# Mutating a nanobody against a Flavobacteriaceae cupin

The target is a cupin domain-containing protein from Flavobacteriaceae. The site is a patch of β-strands and neighbouring loops, where hydrophobic side chains lie among polar and charged ones. The binder is a 113-residue nanobody.

Target sequence: MNKNSITDIPIKGLNVTKIFTTDSTETLLISLEKGETFPTHTSPKTTLLVVLEGKIDFHIENKIVTLAKHQCYSFEKNIEHYVTAHKNSRFLIIR

Starting nanobody: DVQLQASGGGSVQAGGSLRLSCVASQNLSDDAVVGWYRQVPGSQRERVALIWEDIIFYAGSVEGRFTISRDNAKNSIYLQMNNLKPEDSAVYYCRAQDGGDYWGQGTQVTVSS

The two are predicted to dock like this:
Amino acid sequence: MNKNSITDIPIKGLNVTKIFTTDSTETLLISLEKGETFPTHTSPKTTLLVVLEGKIDFHIENKIVTLAKHQCYSFEKNIEHYVTAHKNSRFLIIR
Amino acid sequence: DVQLQASGGGSVQAGGSLRLSCVASQNLSDDAVVGWYRQVPGSQRERVALIWEDIIFYAGSVEGRFTISRDNAKNSIYLQMNNLKPEDSAVYYCRAQDGGDYWGQGTQVTVSS
Repeated sequence: MNKNSITDIPIKGLNVTKIFTTDSTETLLISLEKGETFPTHTSPKTTLLVVLEGKIDFHIENKIVTLAKHQCYSFEKNIEHYVTAHKNSRFLIIR
Repeated sequence: DVQLQASGGGSVQAGGSLRLSCVASQNLSDDAVVGWYRQVPGSQRERVALIWEDIIFYAGSVEGRFTISRDNAKNSIYLQMNNLKPEDSAVYYCRAQDGGDYWGQGTQVTVSS
């Protein structure tokens, strides 16, 4: 088990960090600078998004879900989505 | 443990090019997060470029000039740096996250005007 700090990398542009991985699941830490975009992609698995700090818009299926600190949102695999940041943000992707 | 060996740094005049290479001691999975970071003394490491799945991202200061690529057959990660500027001078570190978090030892890039 490794100790990690989510704030070791400053929020600049887009960063993706794998903080936990097993054979069946992974947890990614995403940092996204205010005004940046996490480009359109899909997840191969049903996914939980958890906002740790900041505020993001989650764009999926022609709708926008705004998420602030400590809010969660789940979505199904293979659906295109992208993320924009209202302010410097960190969020988890658990899948 | 995976070991990353970075190379390809050196001195070049502004407007020149360099190609950085990073060789992993073991195969990296297709979904590894790989990237290049740089650091000047007294500053935090900054992300220069990142590959994750089908996403490639560049710092705004290098977009259009730098190209990150990956050759899984050679366990290698590359950074092609074109139109180099003095502000690109830094130690460049490769990083790979694939079950663990691994950093190369760094390679110095020096761009003179």

Residues are numbered sequentially along each chain, not by an antibody scheme. All structures are computed models, and every effect on binding is predicted from them rather than measured. Each candidate is made from, and compared with, the parent sequence, meaning the best design so far.

In the starting model, the binder's CDR2 covers target V16, L28, F38, P39 and H41, and its E53 forms a salt bridge with target R95. CDR1 and CDR3 meet at target K18, while framework residues Y37 and R47 hydrogen-bond to target N15 and the L14 backbone, respectively.

## CDR3 and CDR1 along the target's N15–K18 strand

After Q97N in CDR3, the binder is predicted to gain affinity over the starting sequence. The glutamine rests against target T17 and hydrogen-bonds to the backbone of K18. Asparagine keeps these contacts and also packs against K18, while binder R95 gains a hydrogen bond to target T17. The same amide on a shorter side chain probably lets the loop sit more snugly along the strand. Q97N enters the parent sequence.

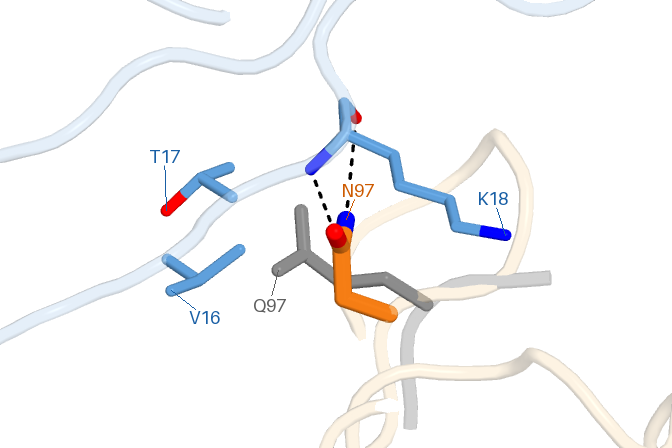
Q97N is shown with the old side chain in gray, the new one in orange, and target V16, T17 and K18 in blue. Only one of the repeated predictions is pictured each time, with dashes for its possible hydrogen bonds; some don't hold up in repeat predictions, and the text doesn't count them.

The modelled interaction between the target and the V34M variant is essentially unaffected. Neither valine nor methionine makes a lasting target contact from this CDR1 position. Elsewhere, binder R95 gains a hydrogen bond to target N15 and binder D98 a salt bridge to target K18, while binder V33 loses contact with K18. These shifts bring no apparent net advantage, and V34 stays.

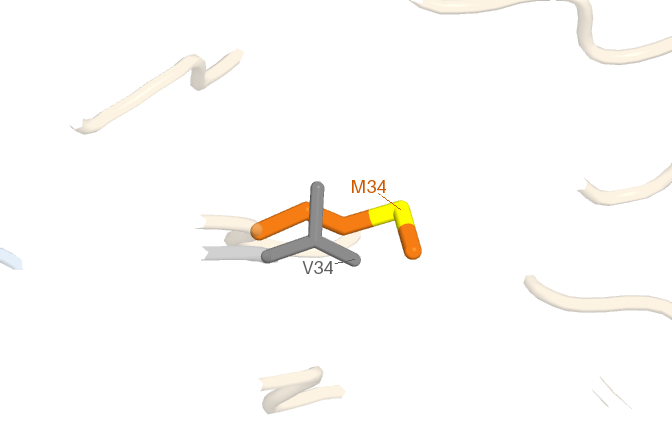
V34M is shown with no target residue near enough to draw.

The R95E variant, in the binder's CDR3, shows about the same predicted binding as the parent sequence. The arginine's hydrogen bond to target T17 disappears, and glutamate finds no steady partner. Binder R47 picks up a hydrogen bond to target N15, and binder V33 slips off target K18. Since even a charge reversal is tolerated, the arginine's bond seems dispensable or easily offset. The mutation is not kept.

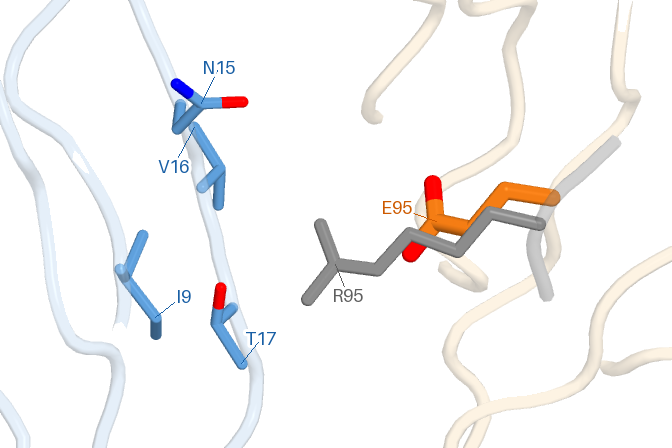
Binder R95E is shown with target I9, N15, V16 and T17.

For predicted binding to the target, N97Y is very harmful. Asparagine fits against target T17 and K18 and bonds to the strand's backbone, whereas the tyrosine variant cannot be placed reliably. A large ring probably cannot reproduce the short amide's hydrogen-bond geometry, even with a hydroxyl at its tip. N97 stays.

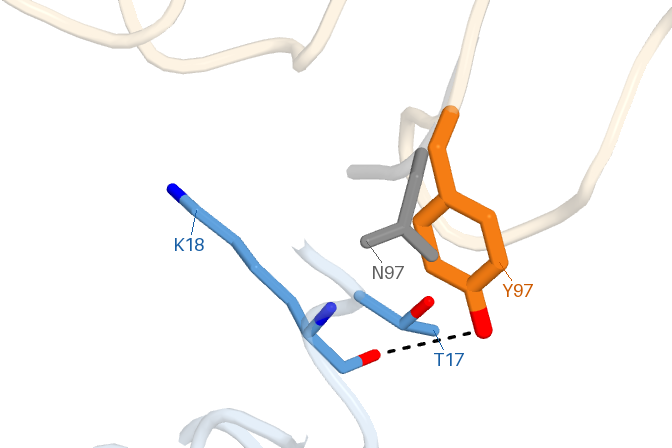
N97Y is shown beside target T17 and K18.

## The CDR2 patch and the surroundings of target K18

Under W52S in CDR2, computed binding to the target is far worse. The tryptophan spans target V16, L28, F38 and H41, a largely hydrophobic surface well suited to a broad indole ring. With serine, no dependable binding pose emerges. A small polar side chain presumably leaves most of that surface uncovered, and the parent sequence keeps W52.

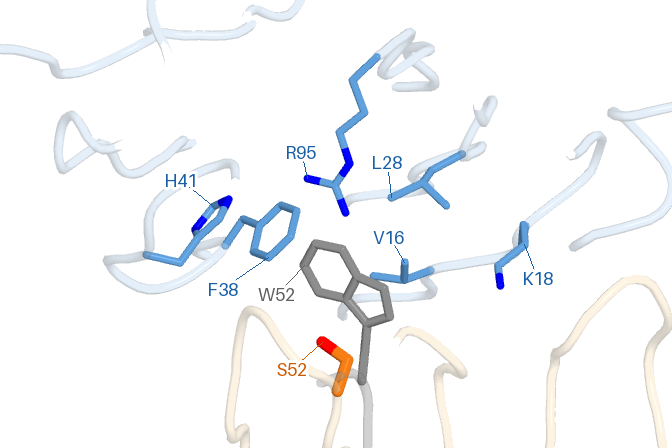
W52S is shown with target V16, K18, L28, F38, H41 and R95.

After D31E in CDR1, the binder's expected affinity is on a par with the parent sequence. Aspartate forms a salt bridge with target K18 but also lies near the like-charged target E26. Glutamate loses both the attraction and the repulsion, keeping only the hydrogen bond from its own backbone to K18. The two effects may cancel, and D31 is retained.

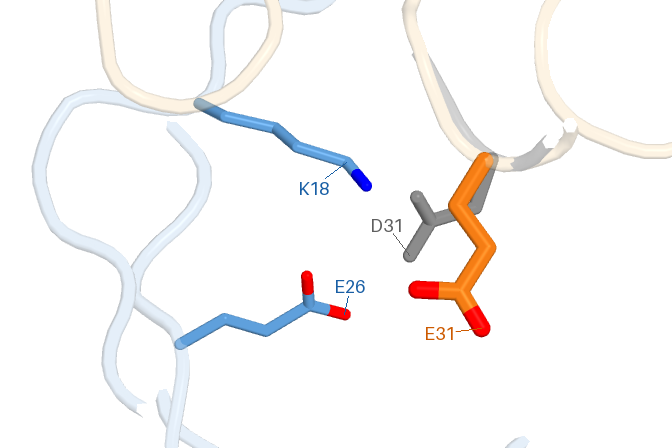
D31E is shown with target K18 and E26.

The predicted interaction between the target and the N97L variant suffers badly. The asparagine's contacts with target T17 and K18 give way to an uncertain pose. Leucine is close to asparagine in size and branching, but its side chain cannot hydrogen-bond to the K18 backbone. This suggests that the CDR3 position needs polarity as well as shape, and N97 remains.

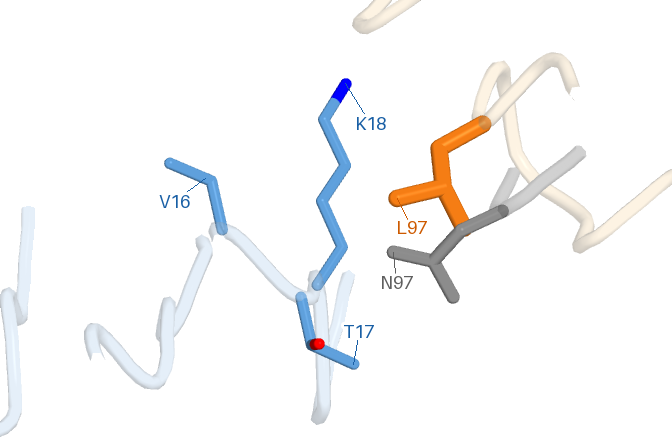
N97L is shown with target V16, T17 and K18.

The W52E variant shows greatly reduced binding in the prediction. It removes the CDR2 ring that lies across target V16, L28, F38 and H41, and the model settles on no trustworthy arrangement. A carboxylate is costly to bury against such a surface, and the nearby target R95 apparently offers no rescue. As with serine, lost hydrophobic coverage is the likely cause, so W52 stays.

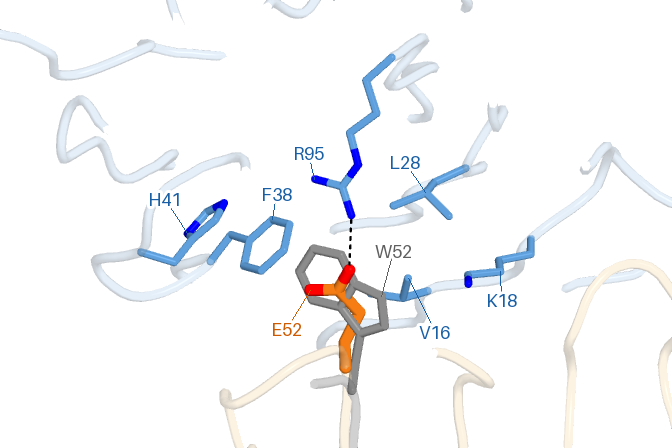
W52E is shown with target V16, K18, L28, F38, H41 and R95.

For modelled binding, V33A in CDR1 is harmful, though less so than the mutations at position 52. Valine nestles against target V16 and K18, while the alanine variant's placement is too uncertain to read contacts from. The branched side chain plausibly fills space beside V16 and the lysine's aliphatic stem that a methyl group cannot. V33 is kept.

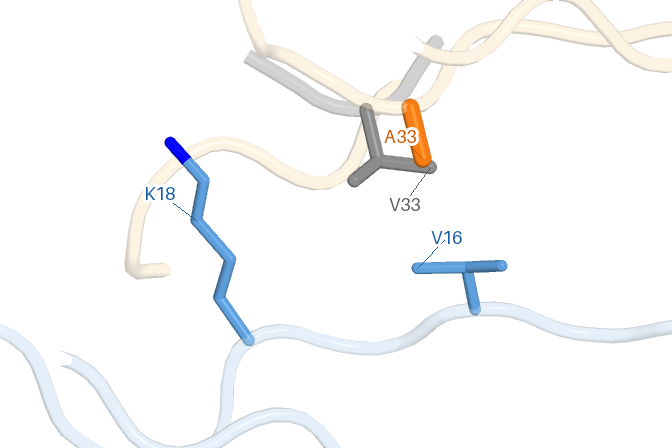
V33A is shown with target V16 and K18.

## The CDR1 and CDR3 side of the interface

Under A32S in CDR1, predicted binding to the target is unaffected. Alanine only grazes target K18, and serine does the same. The added hydroxyl finds no partner on the target, so the parent sequence is unchanged.

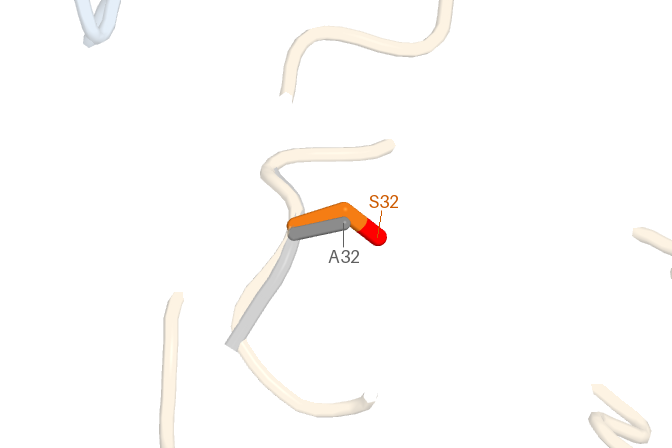
A32S is shown with no target residue within drawing range.

After G99L in CDR3, the binder is expected to roughly match the parent sequence in affinity. Glycine makes glancing contact with target K18 and T21, and leucine brushes only T21. Binder R95 gains a hydrogen bond to the backbone of target V16, without evident benefit. There seems to be room for leucine but little for it to cover, and the mutation is dropped.

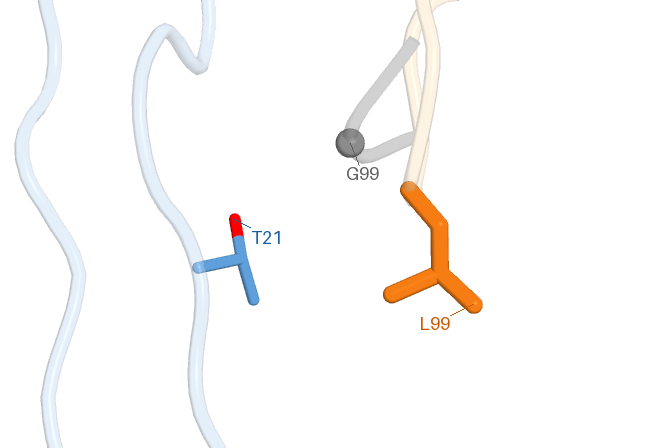
G99L is shown near target T21.

The computed interaction between the target and the N97F variant suffers severely. No credible pose replaces the one in which asparagine lies against target T17 and K18. Phenylalanine adds bulk and lacks a group to bond with the K18 backbone, in line with the reading of the tyrosine and leucine candidates. N97 stays in the parent sequence.

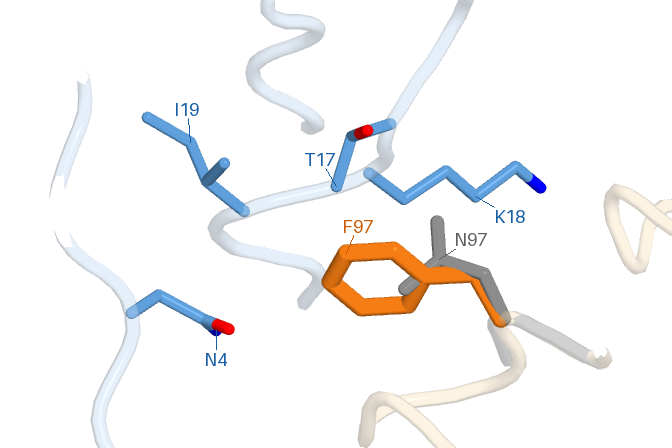
N97F is laid onto the earlier design's pose, with target N4, T17, K18 and I19.

The A32W variant in CDR1 shows improved predicted binding to the target. Direct contact does not explain this, because tryptophan, like alanine, only skims target K18. Around it, binder D98 gains a salt bridge with K18, binder G99 a backbone-to-backbone hydrogen bond with K18, and binder R95 a hydrogen bond to the target V16 backbone. Binder D31 also no longer sits close to target E26.

The large ring may shift or brace the neighbouring loops in a way that alanine and serine do not. However, the same D98 and R95 contacts each appear in a neutral candidate, so neither alone accounts for the gain. The parent sequence becomes Q97N+A32W.

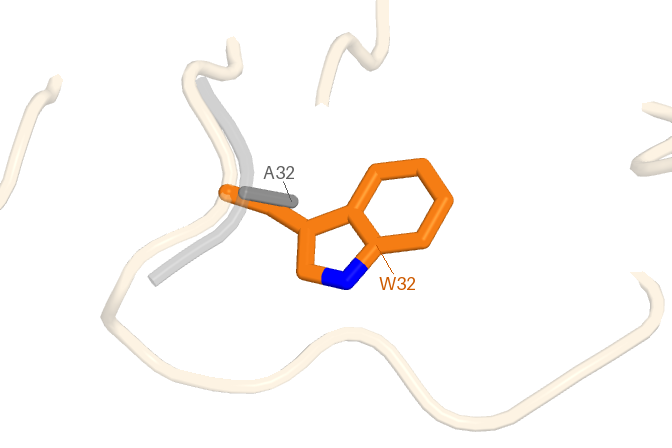
A32W is shown with no target residue close enough to include.

For predicted binding, N97G in CDR3 is strongly harmful. It removes the side chain that touches target T17 and K18 and bonds to the K18 backbone, and the variant has no well-defined pose. Glycine cannot crowd the site, so excess bulk cannot be the whole explanation at this position. The missing amide is the likeliest common cause, perhaps worsened here by a more flexible loop. N97 is retained.

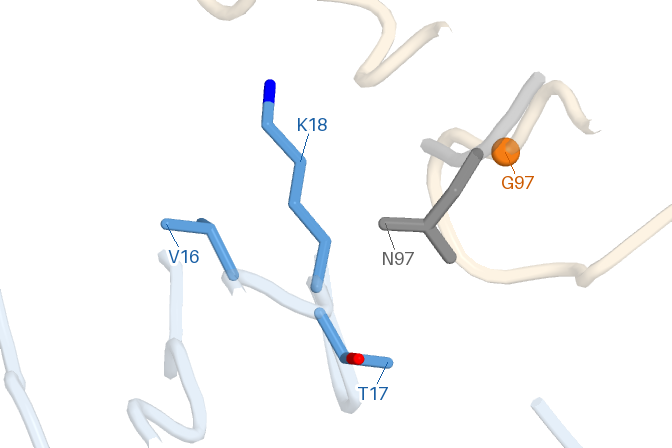
N97G is shown with target V16, T17 and K18.

## CDR2 beside the target's G13–L14 and E36–H41 segments

Under I55R in CDR2, modelled binding to the target is about the same. Isoleucine lies against target F38, P39 and H41, whereas arginine keeps only H41. Binder E46 and L50 gain packing against target K12 and N15, respectively. Meanwhile, binder D31 loses its salt bridge to target K18, and binder W52 loses contact with target H41 and R95. The interface appears to trade contacts evenly, and I55 stays.

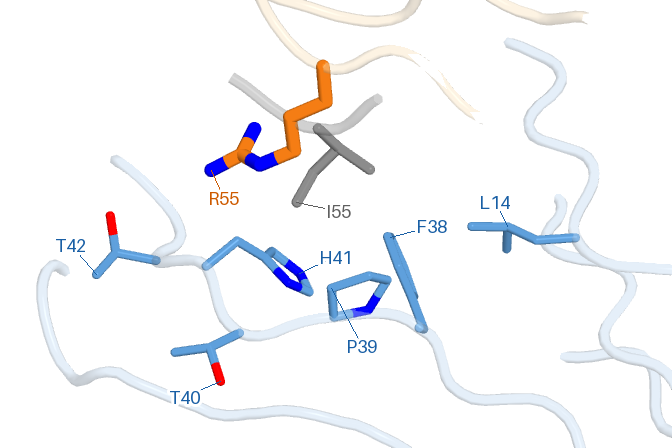
I55R is shown with target L14, F38, P39, T40, H41 and T42.

After F57W in CDR2, the binder is predicted to gain affinity over the parent sequence. Tryptophan preserves the phenylalanine's packing against target G13 and L14 and adds a hydrogen bond to target E36. Binder R47 gains hydrogen bonds to target N15 and the K12 backbone, while those from binder Y37 to target N15 and binder R95 to the target V16 backbone are lost. The indole probably suits this spot because it combines an aromatic face with an NH donor for the nearby acid. F57W is carried forward.

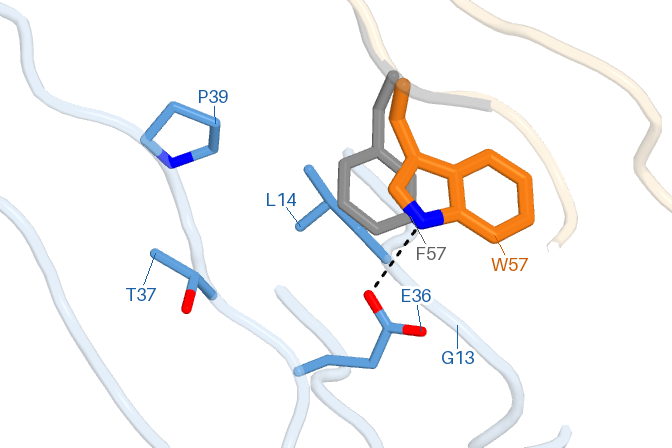
F57W is shown with target G13, L14, E36, T37 and P39.

## The whole interface

The best design is Q97N+A32W+F57W. Its predicted binding is far better than that of the starting nanobody, although confidence in the modelled interface is only moderate.

Final sequence: DVQLQASGGGSVQAGGSLRLSCVASQNLSDDWVVGWYRQVPGSQRERVALIWEDIIWYAGSVEGRFTISRDNAKNSIYLQMNNLKPEDSAVYYCRANDGGDYWGQGTQVTVSS

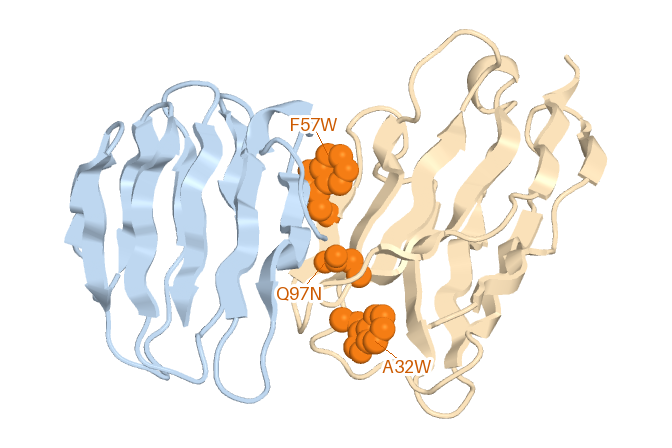
The final complex is shown with the target in pale blue, the binder in pale orange, and the side chains of Q97N+A32W+F57W as orange spheres.

The predictions favor a binder that covers the target's hydrophobic patch and hydrogen-bonds along its K12–K18 stretch. Binder position 52 appears to need a broad aromatic side chain over target V16, L28 and F38, supported by a branched hydrophobic residue at 33. Position 97 does best with a short amide that reaches the target K18 backbone. Tryptophan is favored at 57, where it both packs and bonds to target E36, and at 32, where its benefit seems indirect.

In the final model, binder D31 and D98 both pair with target K18, and binder E53 with target R95. D31 and E53 also lie near target E26 there, so that like-charge proximity is unresolved. The mutations tried at binder positions 31, 34, 55, 95 and 99 make little predicted difference, even when new contacts appear. The changes to avoid are a small polar or acidic residue at 52, trimming 33 to alanine, and replacing the amide at 97 with an aromatic ring, leucine or glycine.